Swaps in a minibinder for a nuclear transport factor 2 family protein

The starting design is a 65-residue minibinder that rests its third helix and tail against the target, a nuclear transport factor 2 family protein from a Chloroflexota bacterium.

Target: MPLSLEDQLDIMELMARYNHAIDSSQPEDWADTFTEDGVFEGSAMTVRGREEMLAFVRNRDQSNPIRHWNNNILIDGDGDDATAKVYLVTFDVTGPPEVRVTGMYHDTLKRVDGQWKFTHRKVQADAS

Starting design: GPPTNDEAIQMFLAADEEFKRTGSPEAKAELQRLVKMYFDTFGDGDDSSENMKQALNVYYKLYPF

In silico complex, binder last:
């Protein structure tokens, strides 16, 4: 079955929950956006599974606050499986806001017990 | 032989200081190389050591997440 409108809205809310959790240093809320064995594939390292995800957020120094912003979100899927392509910008908001990084997320997602979660999120930064 | 964790973190923190000082593309590229080497070698994810914390805080400055 093609994704419903509700599925697409829930996936967009998942992306918002990810951003709120990482920007506010909430390790459990961030890890909850992934499946138990989910993968964040970063540019220079990869975070695999819940324990590594908790550590990834817990270790972040909060002296340079940032804001994640997503737009231009394309979602495809069928049944309990989805993919997404997402524009990403982060701002450094320690002082007057400045663009920090631009790039794309390439996501795979699965609905588990009625909730959409990332199984794999890959970030591809634009050249800088 | 290959560097220990302590040796690797010292090389990468020195490269971070050089990049902060110069802002040069060459210093950035060297820092990025050392960051990747550190995580490829020592990044098991459940190590909350001071070295891992320092490495992650340089990672958060350079890369999106």
């Amino acid at each position: 079955m093609p994704l419903s409108l509700e599925d697409q809205l829930d996936i967009m809310e998942l992306m918002a929950r990810y951003n709120h959790a990482i920007d506010s240093s909430q390790p459990e809320d961030w890890a909850d956006t992934f499946t138990e064995d989910g993968v964040f594939e970063g540019s220079a390292m990869t975070v695999r599974g819940r324990e590594e995800m908790l550590a990834f957020v817990r270790n972040r120094d909060q002296s340079n606050p940032i804001r994640h912003w997503n737009n231009n979100i394309l979602i495809d899927g069928d049944g309990d499986d989805a993919t997404a392509k997402v524009y990403l910008v982060t701002f450094d908001v320690t002082g007057p806001p400045e663009v920090r990084v631009t790039g794309m997320y390439h996501d795979t997602l699965k609905r588990v017990d009625g909730q959409w979660k990332f199984t794999h999120r890959k970030v591809q930064a634009d050249a800088s | 032989g290959p560097p220990t964790n302590d040796e690797a973190i010292q090389m990468f923190l020195a490269a971070d200081e050089e990049f902060k000082r110069t802002g040069s593309p060459e210093a950035k590229a060297e820092l990025q190389r050392l960051v990747k080497m550190y995580f490829d070698t020592f990044g098991d994810g459940d190590d909350s050591s001071e070295n891992m914390k320092q490495a992650l805080n340089v990672y958060y400055k350079l890369y999106p997440f």

The binder's last residue, Phe65, sits in a largely hydrophobic pocket, while helix 3 lies along target Phe56 to Asp61 and the loop from Ser43 to Met45. All structures and effects on binding here are a prediction model's judgments, not measurements. Each mutant is compared with the working design, the best one so far.

1. Does Asn57Lys, replacing a helix 3 residue that hydrogen-bonds to the backbone of target Asn59 and Asp61, make the binder less sticky? Yes, far less sticky by prediction, and it is dropped. The mutant cannot be placed reliably, perhaps because this version of the helix depends on those bonds.

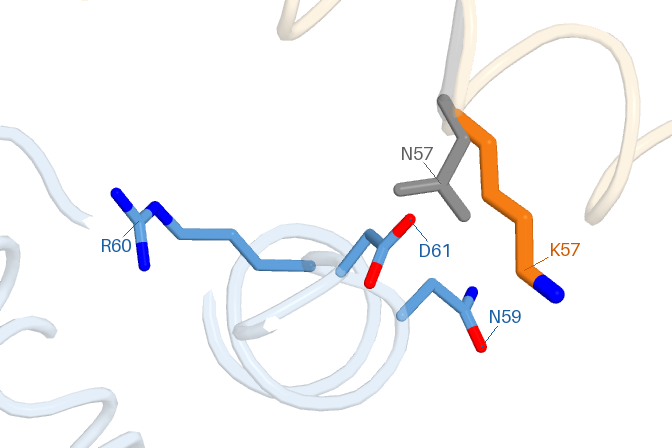
Asn57Lys beside target Asn59, Arg60 and Asp61, with the old side chain gray, the new one orange and target residues blue. These views use one predicted model apiece and draw its polar contacts as dashes; the text goes by what most predictions agree on, which may be fewer bonds.

2. In helix 3, Leu56 and Tyr60 both touch target Phe56 and Asn59, and the tyrosine bonds to the Phe56 backbone. Does Leu56Ile/Tyr60Ser bind better? Yes, predicted binding rises greatly, and this becomes the working design. Ile56 keeps leucine's partners, while Ser60 bonds to the backbone of target Asp61, a bond binder Asn57 gives up. Binder Tyr59 gains a bond to target Ala44, and binder Lys61 meets Asp61. The smaller serine may let the helix settle, though neither swap is tested alone.

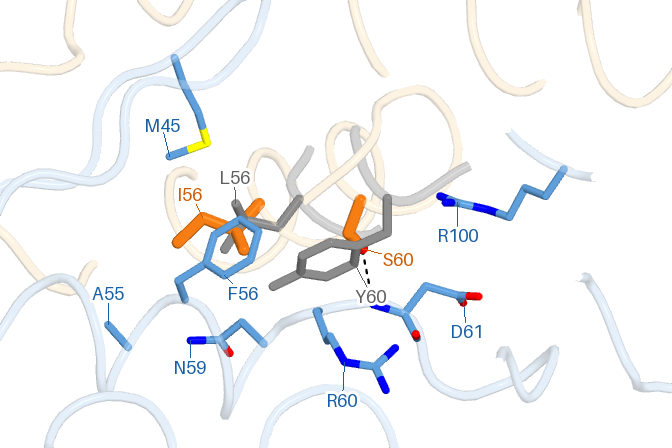
Leu56Ile/Tyr60Ser near target Phe56, Asn59, Arg60 and Asp61.

3. What is the verdict on Ile56Ser, where helix 3 leans on target Phe56 and Asn59? Strongly detrimental in the model, so Ile56 stays. No dependable pose emerges; serine is probably too small and polar to cover the target's aromatic ring.

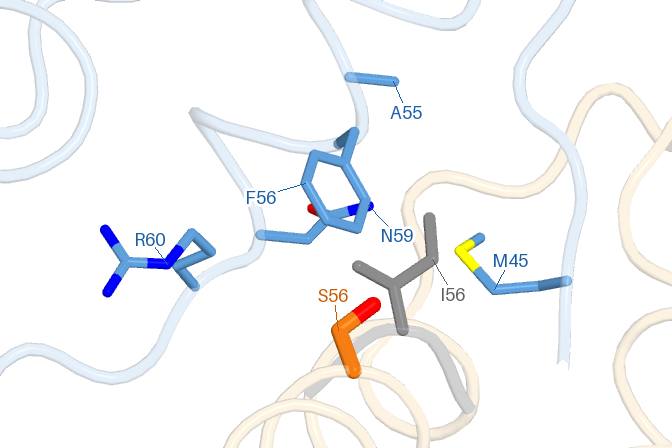
Ile56Ser near target Met45, Phe56 and Asn59.

4. The binder's Phe65 nestles among target Ile22, Phe40, Phe56, Arg60, Ile66 and His68. Does Phe65Tyr sacrifice binding strength? No, predicted strength is preserved, though Phe65 stays. Tyrosine keeps those contacts and adds a hydrogen bond to Arg60 without evident benefit, suggesting that the ring is what counts.

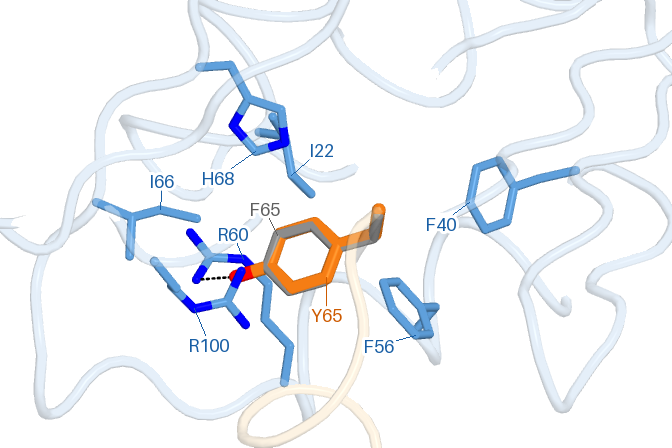
Phe65Tyr among target Ile22, Phe40, Phe56 and Arg60.

5. Is binding impaired by Phe65Val, in that same pocket? Yes, modelled binding is impaired, and the swap is dropped. Valine reaches target Trp30 and bonds through its backbone to His68, but leaves Arg60 and Ile66, and neighboring hydrogen bonds rearrange. It likely fills the pocket less fully than a ring.

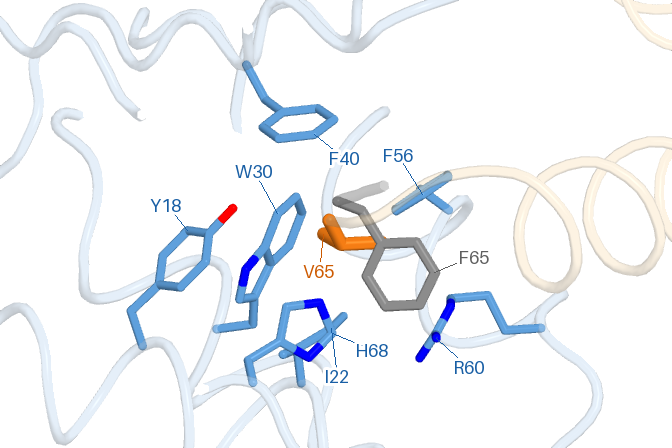
Phe65Val among target Tyr18, Trp30, Phe40 and His68.

6. Binder Asn57 now simply rests against target Asp61. With Asn57Val, is the binder less sticky? No, it is predicted to be about equally sticky, and the working design stands. Valine makes the same contact, and there is apparently no longer a hydrogen bond to lose.

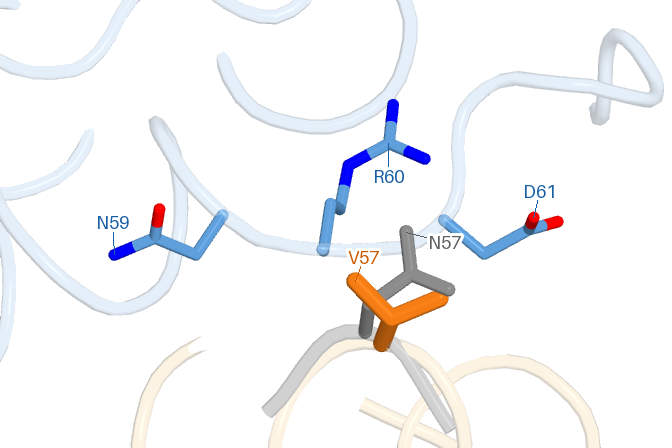
Asn57Val beside target Asn59, Arg60 and Asp61.

7. Does Asn57Lys, at that same contact with target Asp61, make the present working design bind better? Yes, computed binding goes up, and Lys57 is carried forward. Lysine also lies against Asp61, whose negative charge probably attracts it. The same swap fares badly in the starting design, plausibly because there it removes backbone bonds that are already gone here.

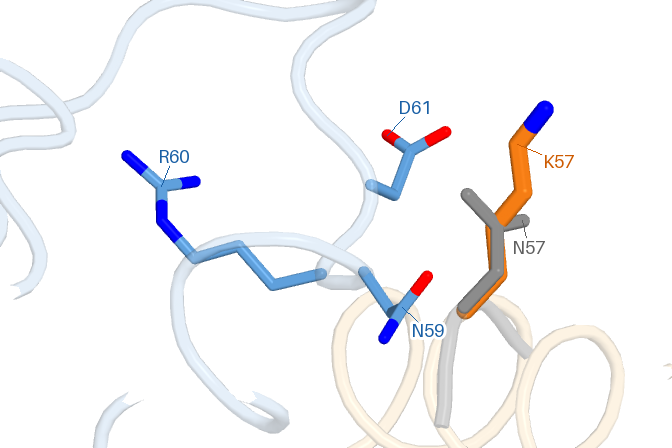
Asn57Lys beside target Asn59, Arg60 and Asp61.

8. What is the verdict on Leu62Lys/Phe65Leu, which changes a helix 3 residue with no lasting target contact along with the pocket ring? Heavily detrimental by prediction, and neither swap is kept. The binder finds no trustworthy placement. Losing the ring is a likely cause, given the valine result, but Lys62 may contribute.

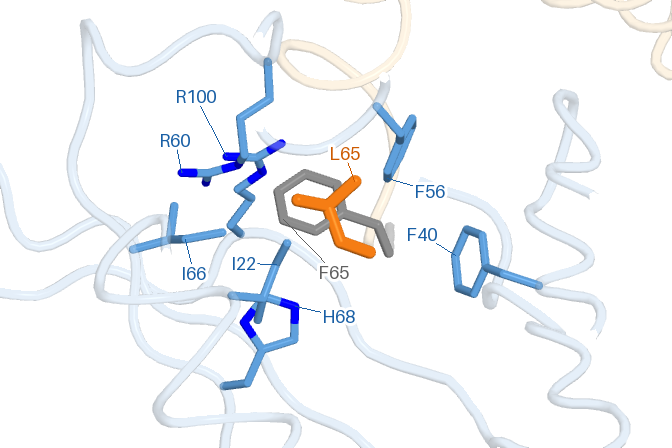
Phe65Leu among target Ile22, Phe40, Phe56 and His68.

9. Does Ser48Asn, at a binder loop position with no regular target partner, sacrifice strength? No, expected strength is preserved, and Ser48 remains. Asparagine finds no partner either, which probably explains the indifference.

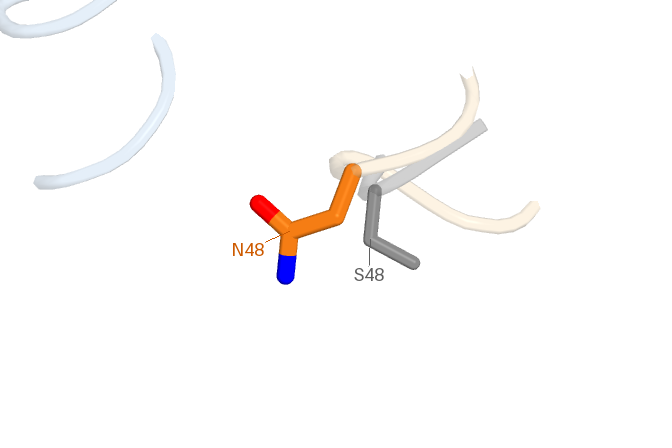
Ser48Asn, with no target residue close enough to draw.

10. In helix 3, Lys53 touches target Asn59, while Tyr59 bonds to the backbone of target Ser43 and Ala44 and lies against Ala44, Met45 and Phe56. Is binding impaired by Lys53Thr/Tyr59Arg? Yes, severely in the model, and both swaps are dropped. No reliable pose results. Arginine may be a poor substitute for the snug ring, but the two effects cannot be separated.

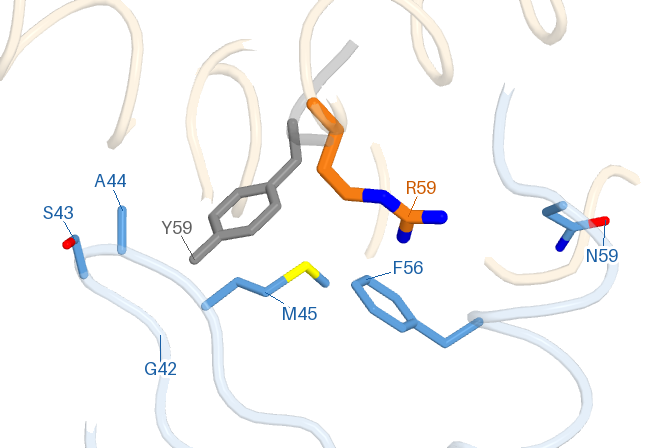
Tyr59Arg near target Ser43, Ala44, Met45 and Phe56.

11. Neither Gln32 in helix 2 nor Ser48 in the loop holds on to the target. Is Gln32Lys/Ser48Asp less sticky? No, predicted stickiness is about equal, and the pair is not adopted. Lys32 just grazes target Ser128, and Asp48 has no steady partner. Binder Asp47 no longer sits close to the like charge of target Glu52, with no net gain.

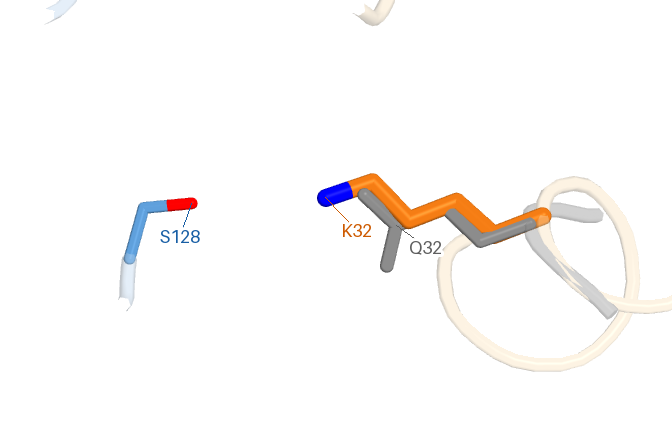
Gln32Lys near target Ser128.

12. The binder's loop residue Asp47 touches target Ala55 and sits near the similarly negative Glu52. Does Asp47Pro bind better? Yes, modelled binding goes up, and Pro47 joins the working design. Proline rests against target Glu51 and Glu52. It probably helps by replacing repulsion with contact, and may also stiffen the loop.

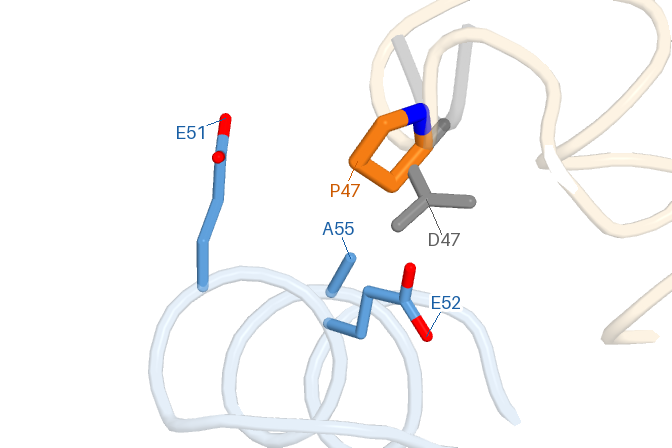
Asp47Pro near target Glu51, Glu52 and Ala55.

13. What is the verdict on Lys57Leu, where helix 3 meets target Asp61? Neutral by prediction, so Lys57 stays. Leucine keeps the contact without a charge, so attraction alone is unlikely to explain lysine's earlier gain. Reaching farther than asparagine or valine may matter too.

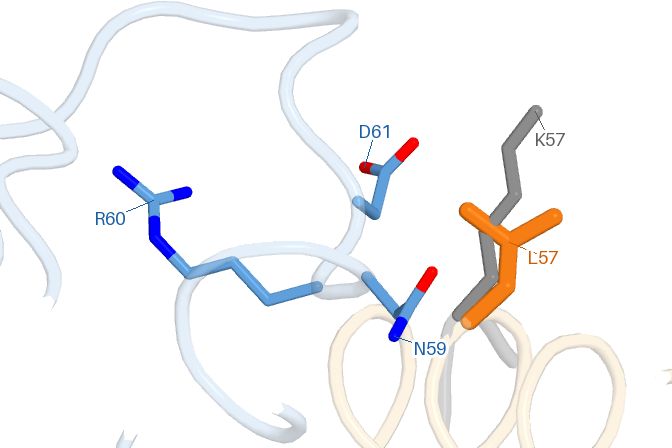
Lys57Leu beside target Asn59, Arg60 and Asp61.

14. In helix 2, Lys36 brushes target Ala44 and Phe39 covers target Met45. Does Lys36Met/Phe39Asn sacrifice strength? Yes, a great deal of predicted strength is lost, and the pair is dropped. Met36 still only brushes Ala44, while Asn39 touches Ala44 and bonds to the Met45 backbone. Binder Val35 and Ile56 gain contacts, but Tyr59 loses its bond to target Ala44. Removing the ring from Met45 is the likelier cause, though it is not tested alone.

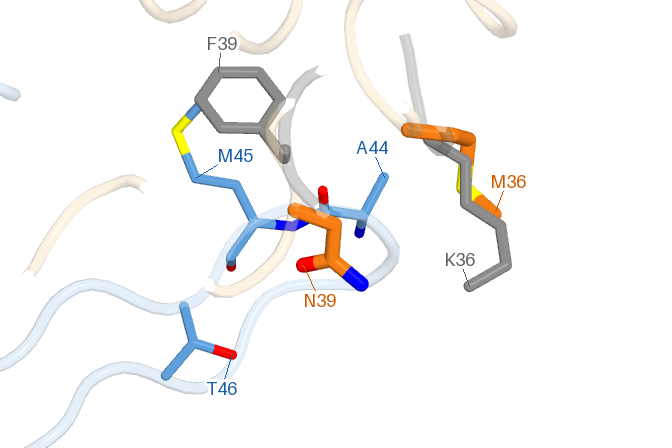
Lys36Met/Phe39Asn near target Ala44, Met45 and Thr46.

15. Is binding impaired by Tyr59Met, which replaces the helix 3 ring bonded to the backbone of target Ser43 and Ala44? Yes, computed binding is greatly impaired, so Tyr59 stays. Methionine still touches target Ala44, Met45 and Phe56 but makes neither bond, and binder Phe65 loses target Ile66. Hydrophobic contact alone seems insufficient here.

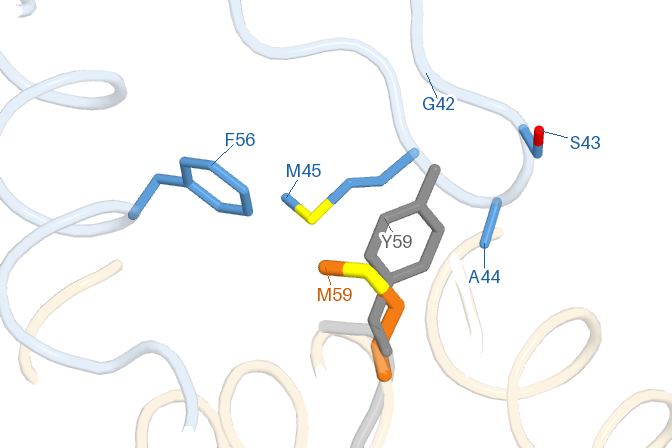
Tyr59Met near target Ser43, Ala44, Met45 and Phe56.

16. With Tyr59His, which offers that same target loop a different ring, is the binder less sticky? Yes, much less sticky in the model, and tyrosine stays again. Histidine touches target Ala44 and Met45 but loses Phe56 and both backbone bonds. It is probably too short to stand in for tyrosine's ring and hydroxyl.

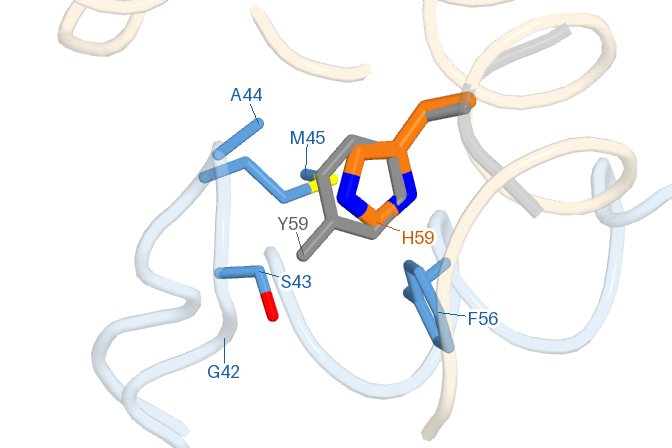
Tyr59His near target Ser43, Ala44, Met45 and Phe56.

17. Does Phe12Val, at a helix 1 position with no sustained target contact, make the binder bind better? Yes, predicted binding goes up, and Val12 is kept. Valine has no steady target partner either, so the contacts do not explain the gain.

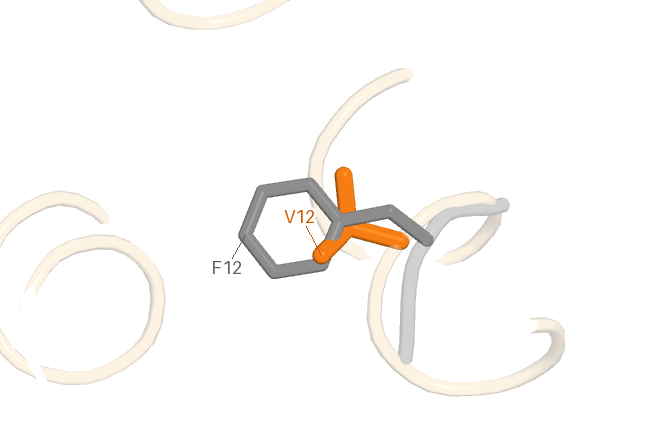
Phe12Val, with no target residue close enough to draw.

The best design overall carries Phe12Val/Asp47Pro/Leu56Ile/Asn57Lys/Tyr60Ser. It is predicted to bind far better than the start, with a confidently modelled interface.

Final design: GPPTNDEAIQMVLAADEEFKRTGSPEAKAELQRLVKMYFDTFGDGDPSSENMKQAIKVYSKLYPF

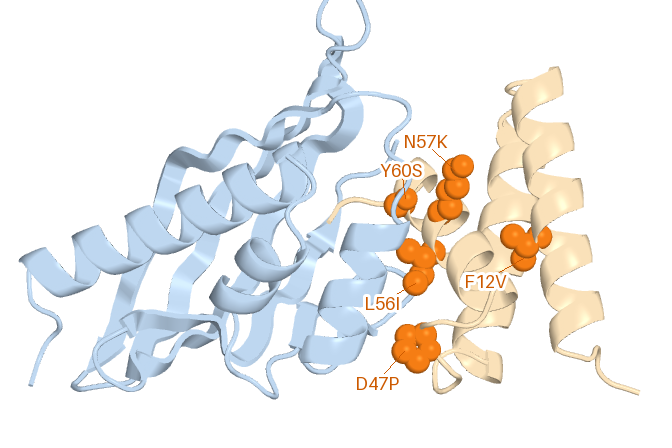
The final complex, with the target pale blue, the binder pale orange and side chains that differ from the start as orange spheres.

What does this target want from a binder? The predictions favor an aromatic ring, phenylalanine or tyrosine, at binder position 65 for the pocket around target Ile22, Phe40 and Phe56. They favor tyrosine at 59, which both covers target Met45 and Phe56 and bonds to the Ser43 backbone. Position 56 suits a hydrophobic side chain, with isoleucine doing well alongside a small serine at 60. Proline suits 47, beside the target's glutamates, and lysine or leucine serves at 57 once Ile56 and Ser60 are present. Binder Phe39 looks worth keeping against target Met45, on the evidence of a paired swap, and Val12 is favored for unclear reasons. The predictions argue against serine at 56, aspartate at 47, a small aliphatic residue at 65, and methionine or histidine at 59.